# Designing a Nanobody Against a Small Sulfur Carrier Protein

The target is ThiS from Verrucomicrobiae, a sulfur carrier protein of the kind that takes part in making the thiazole part of thiamin. The sequence may be one domain of it.

Target sequence: MKITINGEEREFAVEVDSVPLEELLRRHLELGDAPVLVEQNGKALLKKEFSNAQISEGDVLEIVRMVAGG

The binder is a nanobody, numbered here sequentially along its chain.

Starting nanobody: QVQLQESGGGLVQPGGSLRLSCAASGDFSSLYAVGWYRQAPGHQRELVAVKTNRHFTFYTESVKGRFTISRDNARKMVYLQMNSLKPEDTAVYYCNAEKYSFSDGGFTSEHYWGQGTQVTVSS

Its site on the target mixes greasy and charged surface. L37, V38 and V64 offer a hydrophobic patch on the strands, with the acidic E62 and E39 close at hand. I5, E8 and R10 line another strand, L29, E30 and L31 lie around the end of a helix, and the tail carries R65, M66 and V67.

In the starting design, CDR2 places F56 on the hydrophobic patch and R54 in a salt bridge with E62. CDR3 places F102 on I5, E8 and R10, and F107 near L29 and L31. The framework residues Y37, L47 and W113 meet the tail.

Everything below, structures and outcomes alike, is computed; nothing has been measured in a lab.

## E to T at 98, F to L at 107, T to R at 108

All three changes are in CDR3. In the parent, E98 hydrogen-bonds to the backbone of the target's R65, F107 packs on L31 and pairs backbone to backbone with L29, and T108 has no steady contact.

This mutant is expected to be a stronger binder, and its three changes carry forward. T98 loses contact with the target, while L107 keeps the L29 pairing and packs on both L31 and I63. R108 forms a salt bridge with E30. That pairing of opposite charges may help, though the three changes were never separated.

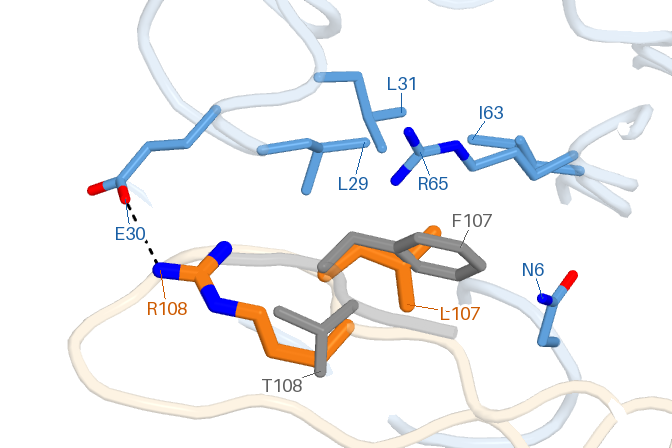
Changes F to L at position 107 and T to R at position 108, with the old side chains in gray, the new ones in orange and target residues including L29, E30, L31 and I63 in blue. Only one of the repeated predictions is pictured each time, with dashes for its possible hydrogen bonds; only those that persist from model to model count as bonds in the text.

## Y to M at 32, V to I at 50, F to L at 102

Y32, in CDR1, packs on the target's N6 and hydrogen-bonds to E62. V50, in CDR2, packs on V64. F102, in CDR3, lies across I5, E8 and R10.

The modelled interface deteriorates badly, so the parent stays. M32 still packs on N6 but has no hydrogen bond to E62, I50 keeps V64, and L102 no longer packs on E8. Methionine cannot replace the tyrosine's hydroxyl, which may be part of the cost.

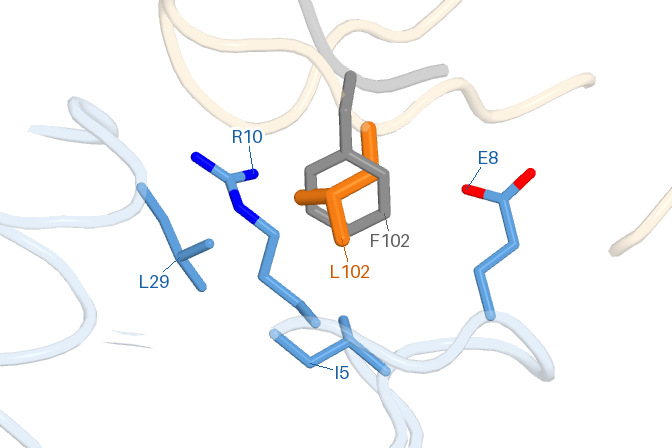
Change F to L at position 102, beside I5, E8, R10 and L29 of the target.

## T to K at 52, R to P at 54, D to S at 104, S to Y at 109

In CDR2, T52 hydrogen-bonds to the target's E62 and R54 packs on G7 and E62. In CDR3, D104 comes only lightly against E30, and S109 against R65.

By the model, this mutant is much less likely to bind, and it is dropped. The prediction settles on no trustworthy arrangement of the two proteins, so there are no new contacts to interpret and no way to tell which change does the damage.

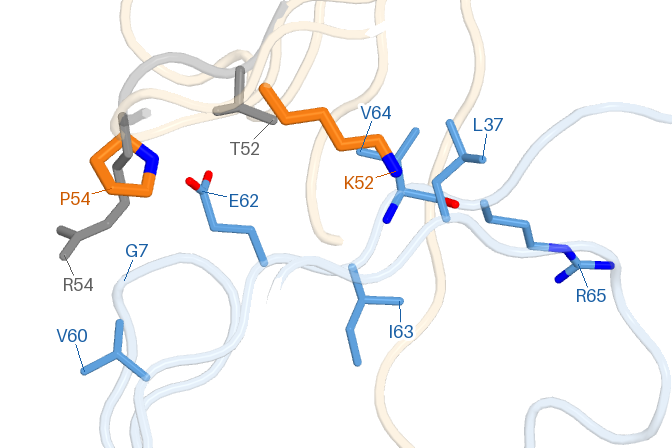
Changes T to K at position 52 and R to P at position 54, laid onto the earlier design's pose near G7, E62 and V64.

## F to N at 56

This single change is in the middle of CDR2. F56 covers the target's L37, V38, E39, A44, E62 and V64, and its backbone hydrogen-bonds to E62.

The mutant is inferior by the score, and the parent is kept. N56 packs only on E39 and E62. Asparagine is smaller and polar, so it probably leaves the hydrophobic patch poorly covered. With nothing else changed, the predicted loss belongs to this position.

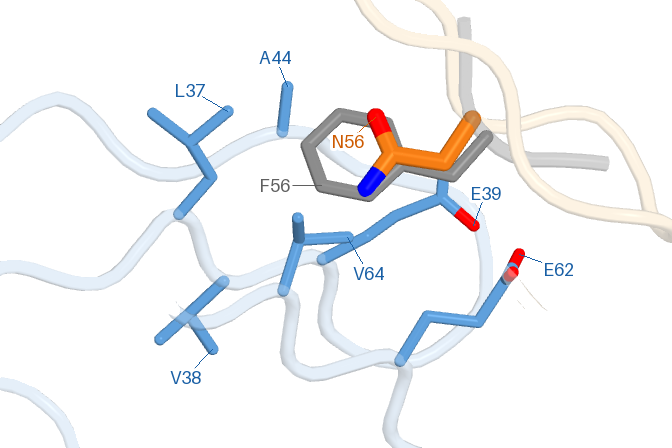
Change F to N at position 56, against L37, V38, E39, A44, E62 and V64.

## F to L at 56, G to H at 105, L to Y at 107

F56 covers the same patch as before. In CDR3, G105 lightly meets the target's R10, H28 and L29, while L107 packs on L31 and I63 and pairs with the backbone of L29.

The score hardly moves, and the parent is retained. L56 still reaches V64, E39 and E62 but loses L37. H105 has only a slight contact with E30. Y107 shifts to I5, N6 and L29, with a hydrogen bond to N6. Leucine is smaller than phenylalanine but still hydrophobic, which may be why this mutant holds up.

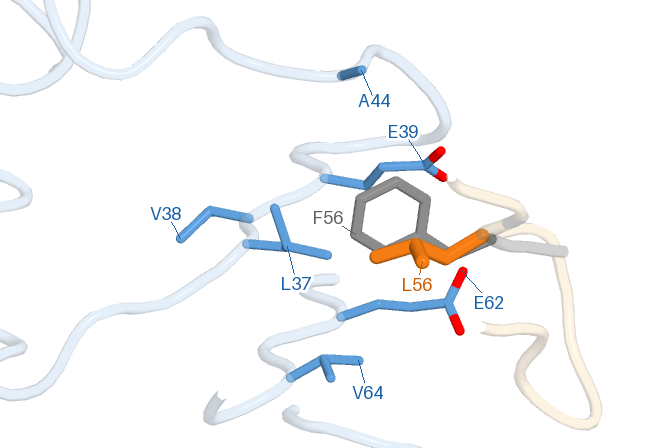
Change F to L at position 56, on the patch formed by L37, V38, A44 and V64.

## Y to S at 32, F to S at 58, D to E at 104

Y32 packs on the target's N6 and hydrogen-bonds to E62, F58 packs on L37 from CDR2, and D104 lightly meets E30.

The predicted effect is negative, and none of these changes is kept. S32 has no steady contact, S58 hardly reaches L37, and E104 does no more than D104 did. Serine is too small to replace either aromatic ring, a likely reason for the loss, though the two positions cannot be told apart here.

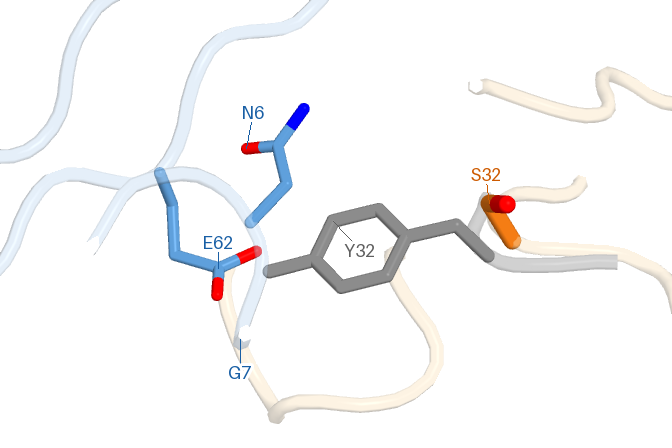
Change Y to S at position 32, near N6, G7 and E62.

## R to G at 54, F to L at 56, Y to T at 100

R54 packs on the target's G7 and E62, and F56 covers the hydrophobic patch. Y100, in CDR3, packs on V64 and hydrogen-bonds to the backbone of R65.

By the model, this mutant and the parent are about equally likely to bind, and the parent remains. G54 and T100 make only slight contacts, while L56 keeps L37, E39 and E62. Elsewhere, A33 gains packing on V64 and V50 on L37. These gains may offset the losses, but the contacts do not settle it.

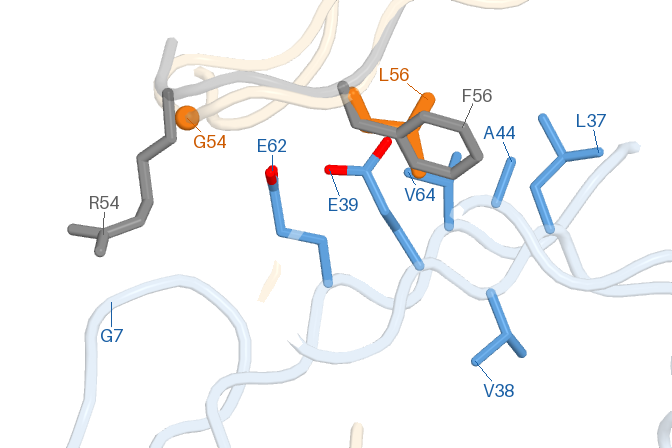
Changes R to G at position 54 and F to L at position 56, near G7, L37, E62 and V64.

## Y to F at 32, Y to M at 100, F to G at 102, G to A at 106

Y32 and Y100 have the roles just described, and F102 packs on the target's I5, E8 and R10. G106 lightly meets H28, L29 and E30.

This mutant is expected to be a much weaker binder, and the parent stands. F32 packs on N6 and V64 without the hydrogen bond to E62, M100 loses the one to the backbone of R65, and G102 is left with faint contacts to E8 and R10. A106 does pack on E30. Removing the whole side chain at 102 probably hurts, but three other changes share the blame.

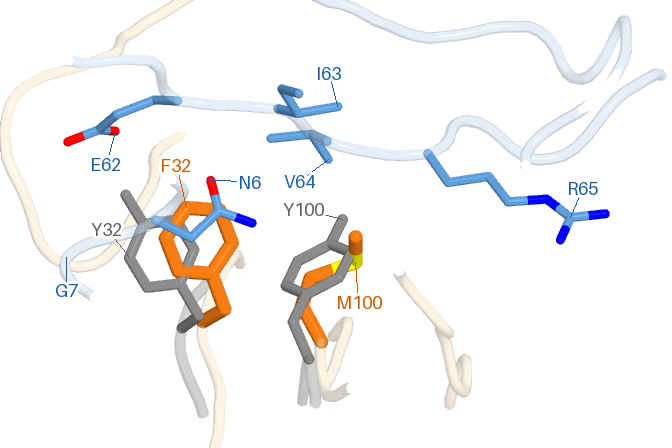
Changes Y to F at position 32 and Y to M at position 100, near N6, E62, V64 and R65.

## G to N at 105

This is a single change in CDR3, where G105 only lightly touches the target's R10, H28 and L29.

The modelled interface improves, and N105 joins the parent. The new side chain hydrogen-bonds to R10 and packs on F12, and the backbone of the neighboring D104 also hydrogen-bonds to R10. Glycine has no side chain to offer, so a small polar one is a plausible source of the gain, which can be credited to this change alone.

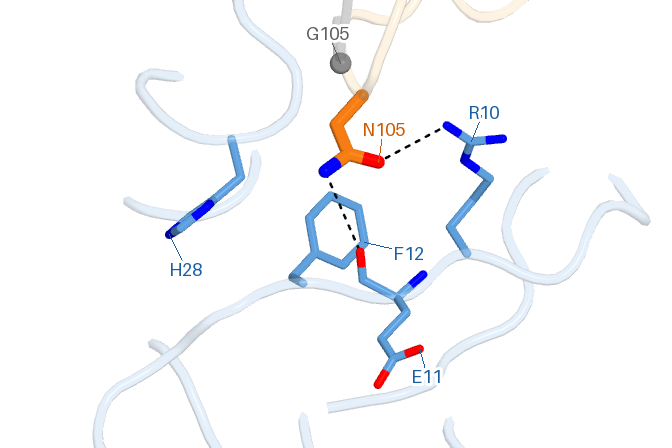
Change G to N at position 105, beside R10, E11, F12 and H28.

## A to L at 33, V to M at 50, F to W at 102, N to I at 105

A33 lightly meets the target's V64, and V50 packs on it. F102 covers I5, E8 and R10, and N105 has its new contacts with R10 and F12.

The mutant is far inferior by the score, and the parent is unchanged. Again the model finds no dependable pose, so the contacts cannot explain the result. All four replacements are larger than what they replace, and crowding is one possibility.

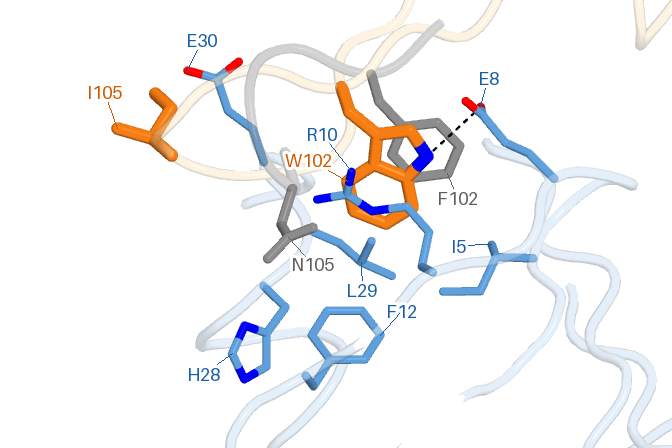
Changes F to W at position 102 and N to I at position 105, near I5, R10, F12 and L29.

## R to Q at 54, F to I at 58, D to Q at 104, L to N at 107

R54 packs on the target's G7 and E62, and F58 on L37. The backbone of D104 hydrogen-bonds to R10. L107 packs on L31 and I63 and pairs with L29.

The predicted effect is strongly negative, so nothing carries over. Q54 keeps E62, I58 keeps L37, and Q104 hydrogen-bonds to the backbone of E11. N107 gains hydrogen bonds to R10 and to the backbone of L29 but gives up L31 and I63. A polar side chain suits that greasy pair poorly, which may matter here.

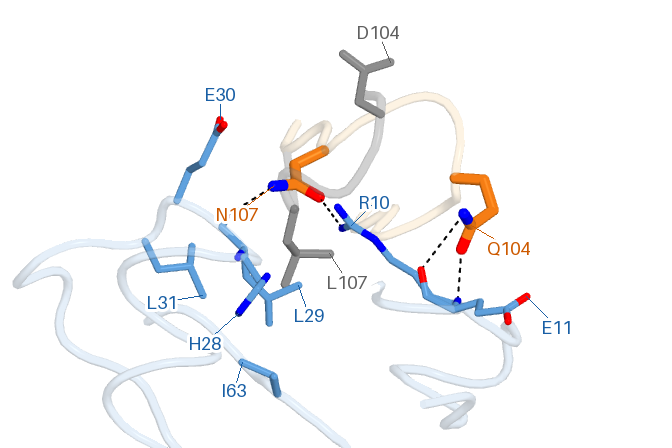
Changes L to N at position 107 and D to Q at position 104, near R10, E11, L29, L31 and I63.

## R to G at 54, D to G at 104, E to T at 110, H to F at 111

R54 packs on the target's G7 and E62, D104 uses its backbone to reach R10, E110 has no steady contact, and H111 packs on V67.

By the model, this mutant is more likely to bind, and all four changes enter the parent. G54 only grazes E39 and E62, G104 keeps the backbone hydrogen bond, and T110 remains without contact. F111 packs on both R65 and V67. The larger aromatic surface there may help, but the credit belongs to the group.

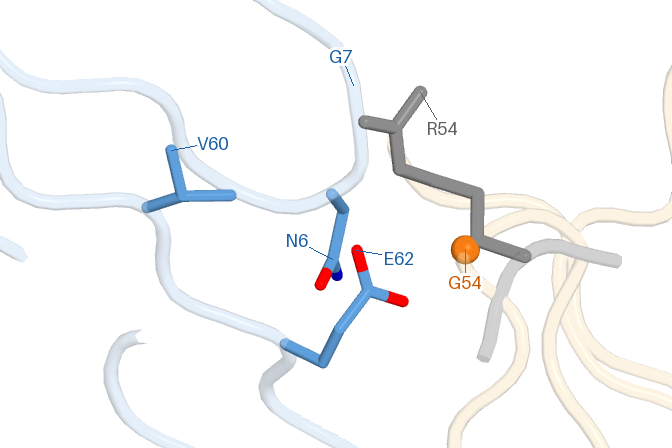
Change R to G at position 54, near N6, G7, V60 and E62.

## F to L at 56, F to H at 58, S to A at 109

F56 covers the hydrophobic patch, F58 packs on the target's L37, and S109 packs on R65.

No real difference is predicted, and the parent stays in place. L56 keeps E39, E62 and V64, H58 still packs on L37, and A109 still packs on R65. With most contacts preserved, a level result is unsurprising.

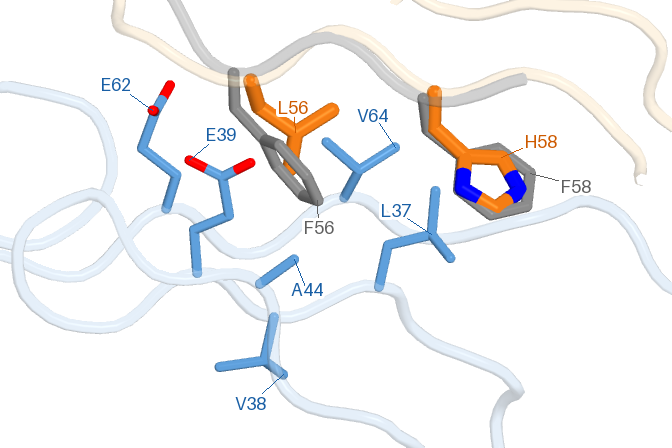
Changes F to L at position 56 and F to H at position 58, around L37, V38, E62 and V64.

## G to R at 54, F to H at 58, G to P at 106, R to S at 108

G54 only grazes the target's E39 and E62, and F58 packs on L37. G106 lightly meets H28, L29 and E30, and R108 holds its salt bridge with E30.

The modelled interface is much worse, and the parent survives. R54 regains a salt bridge with E62, H58 keeps L37, and P106 packs on L31 and I63. S108 makes no steady contact, and T52 loses its hydrogen bond to E62. Losing the charge that answers E30 may contribute.

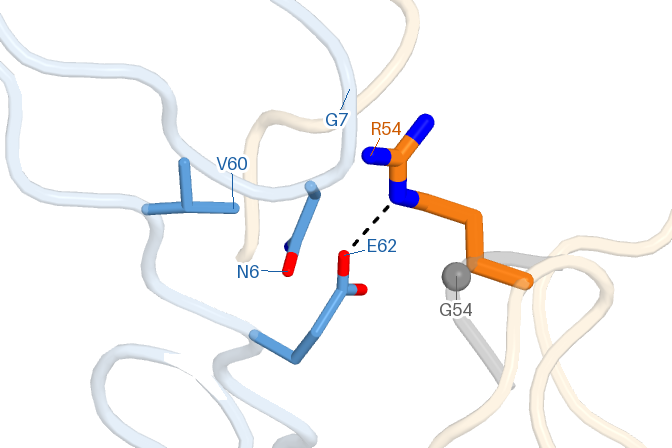
Change G to R at position 54, near N6, G7, V60 and E62.

## G to R at 54, G to L at 104, G to S at 106, F to L at 111

G54 and G106 make slight contacts, the backbone of G104 hydrogen-bonds to the target's R10, and F111 packs on R65 and V67.

This mutant is expected to be a weaker binder, and the parent holds. R54 packs on G7 and E62, L104 keeps the backbone bond, and S106 packs on E30. L111 hardly meets V67, and S109 no longer packs on R65. Leucine's smaller, non-aromatic side chain may cover the tail less well.

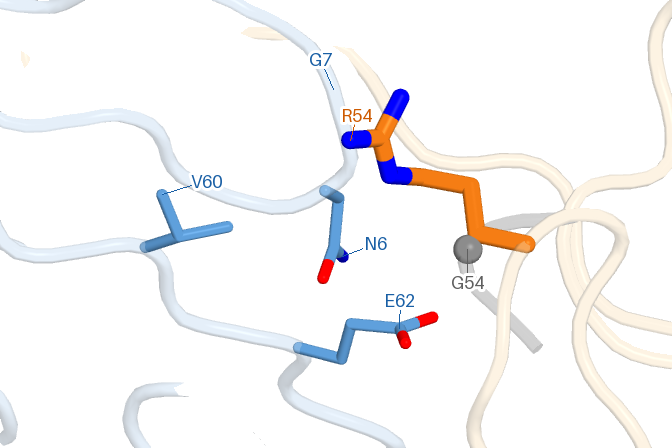
Change G to R at position 54, beside G7 and E62.

## G to R at 54, F to L at 102, N to G at 105, L to F at 107

G54 grazes E39 and E62, and F102 covers the target's I5, E8 and R10. N105 packs on F12, and L107 packs on L31 and I63 while pairing with L29.

The predicted effect is sharply negative, and the changes are discarded. R54 forms a salt bridge with E62, L102 keeps all three of its contacts, and F107 adds I5 to those of L107. G105, however, loses F12, and T52 loses its hydrogen bond to E62. The missing asparagine side chain may count, but the contacts alone do not explain so large a drop.

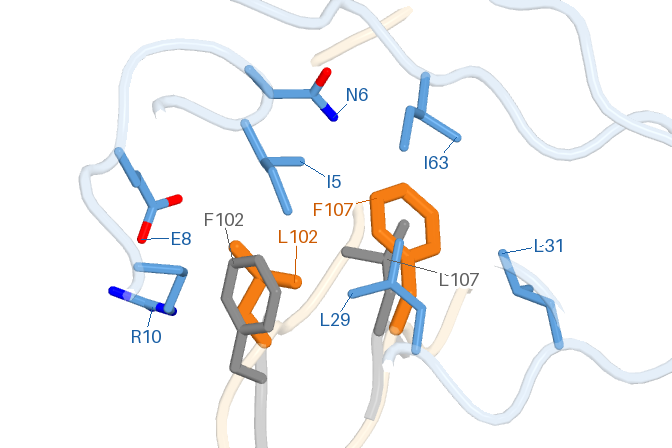
Changes L to F at position 107 and F to L at position 102, near I5, E8, R10, L31 and I63.

## The overall best

The best design is the parent left standing: the start with T98, L107 and R108, then N105, then G54, G104, T110 and F111. It is predicted to be a far stronger binder than the start, with a confidently modelled interface.

Final nanobody: QVQLQESGGGLVQPGGSLRLSCAASGDFSSLYAVGWYRQAPGHQRELVAVKTNGHFTFYTESVKGRFTISRDNARKMVYLQMNSLKPEDTAVYYCNATKYSFSGNGLRSTFYWGQGTQVTVSS

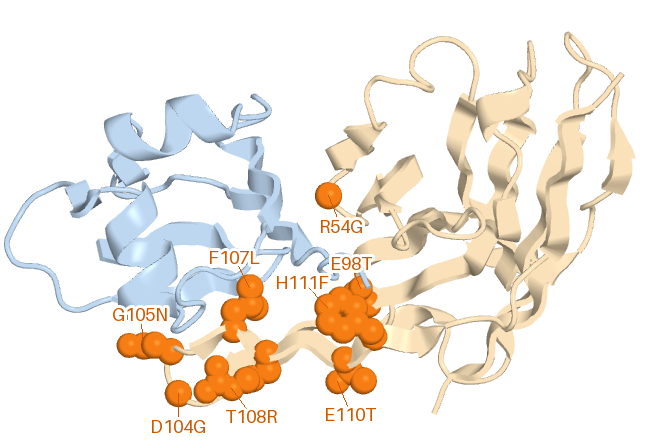
The whole final complex, with the target in pale blue, the binder in pale orange and the side chains that differ from the start as orange spheres.

## What this target wants from a binder

The predictions favor a broad hydrophobic side chain at position 56, over L37, V38 and V64. Phenylalanine serves well, leucine appears tolerable in company with other changes, and asparagine alone is costly. At 58, phenylalanine packs on L37. Histidine keeps that contact but has mixed results, and serine largely loses it.

At 32, tyrosine combines packing on N6 with a hydrogen bond to E62. Every mutant that replaces it scores worse, though always alongside other changes. Phenylalanine at 102 is likewise best left alone, on the same shared evidence.

In CDR3, asparagine at 105 has the clearest support of any change, next to R10 and F12. Leucine at 107 suits L31 and I63, where asparagine is a doubtful choice. Arginine at 108 can answer the acidic E30, and an aromatic residue at 111 can cover R65 and V67. These last three rest on grouped changes.

Finally, an extra salt bridge is not always a gain. Arginine at 54 can pair with E62, yet the best design has glycine there, and each mutant that restores arginine scores worse, always with other changes present. The predictions favor keeping T52's hydrogen bond to E62, and avoiding both small or polar replacements on the greasy patches and several bulky substitutions at once.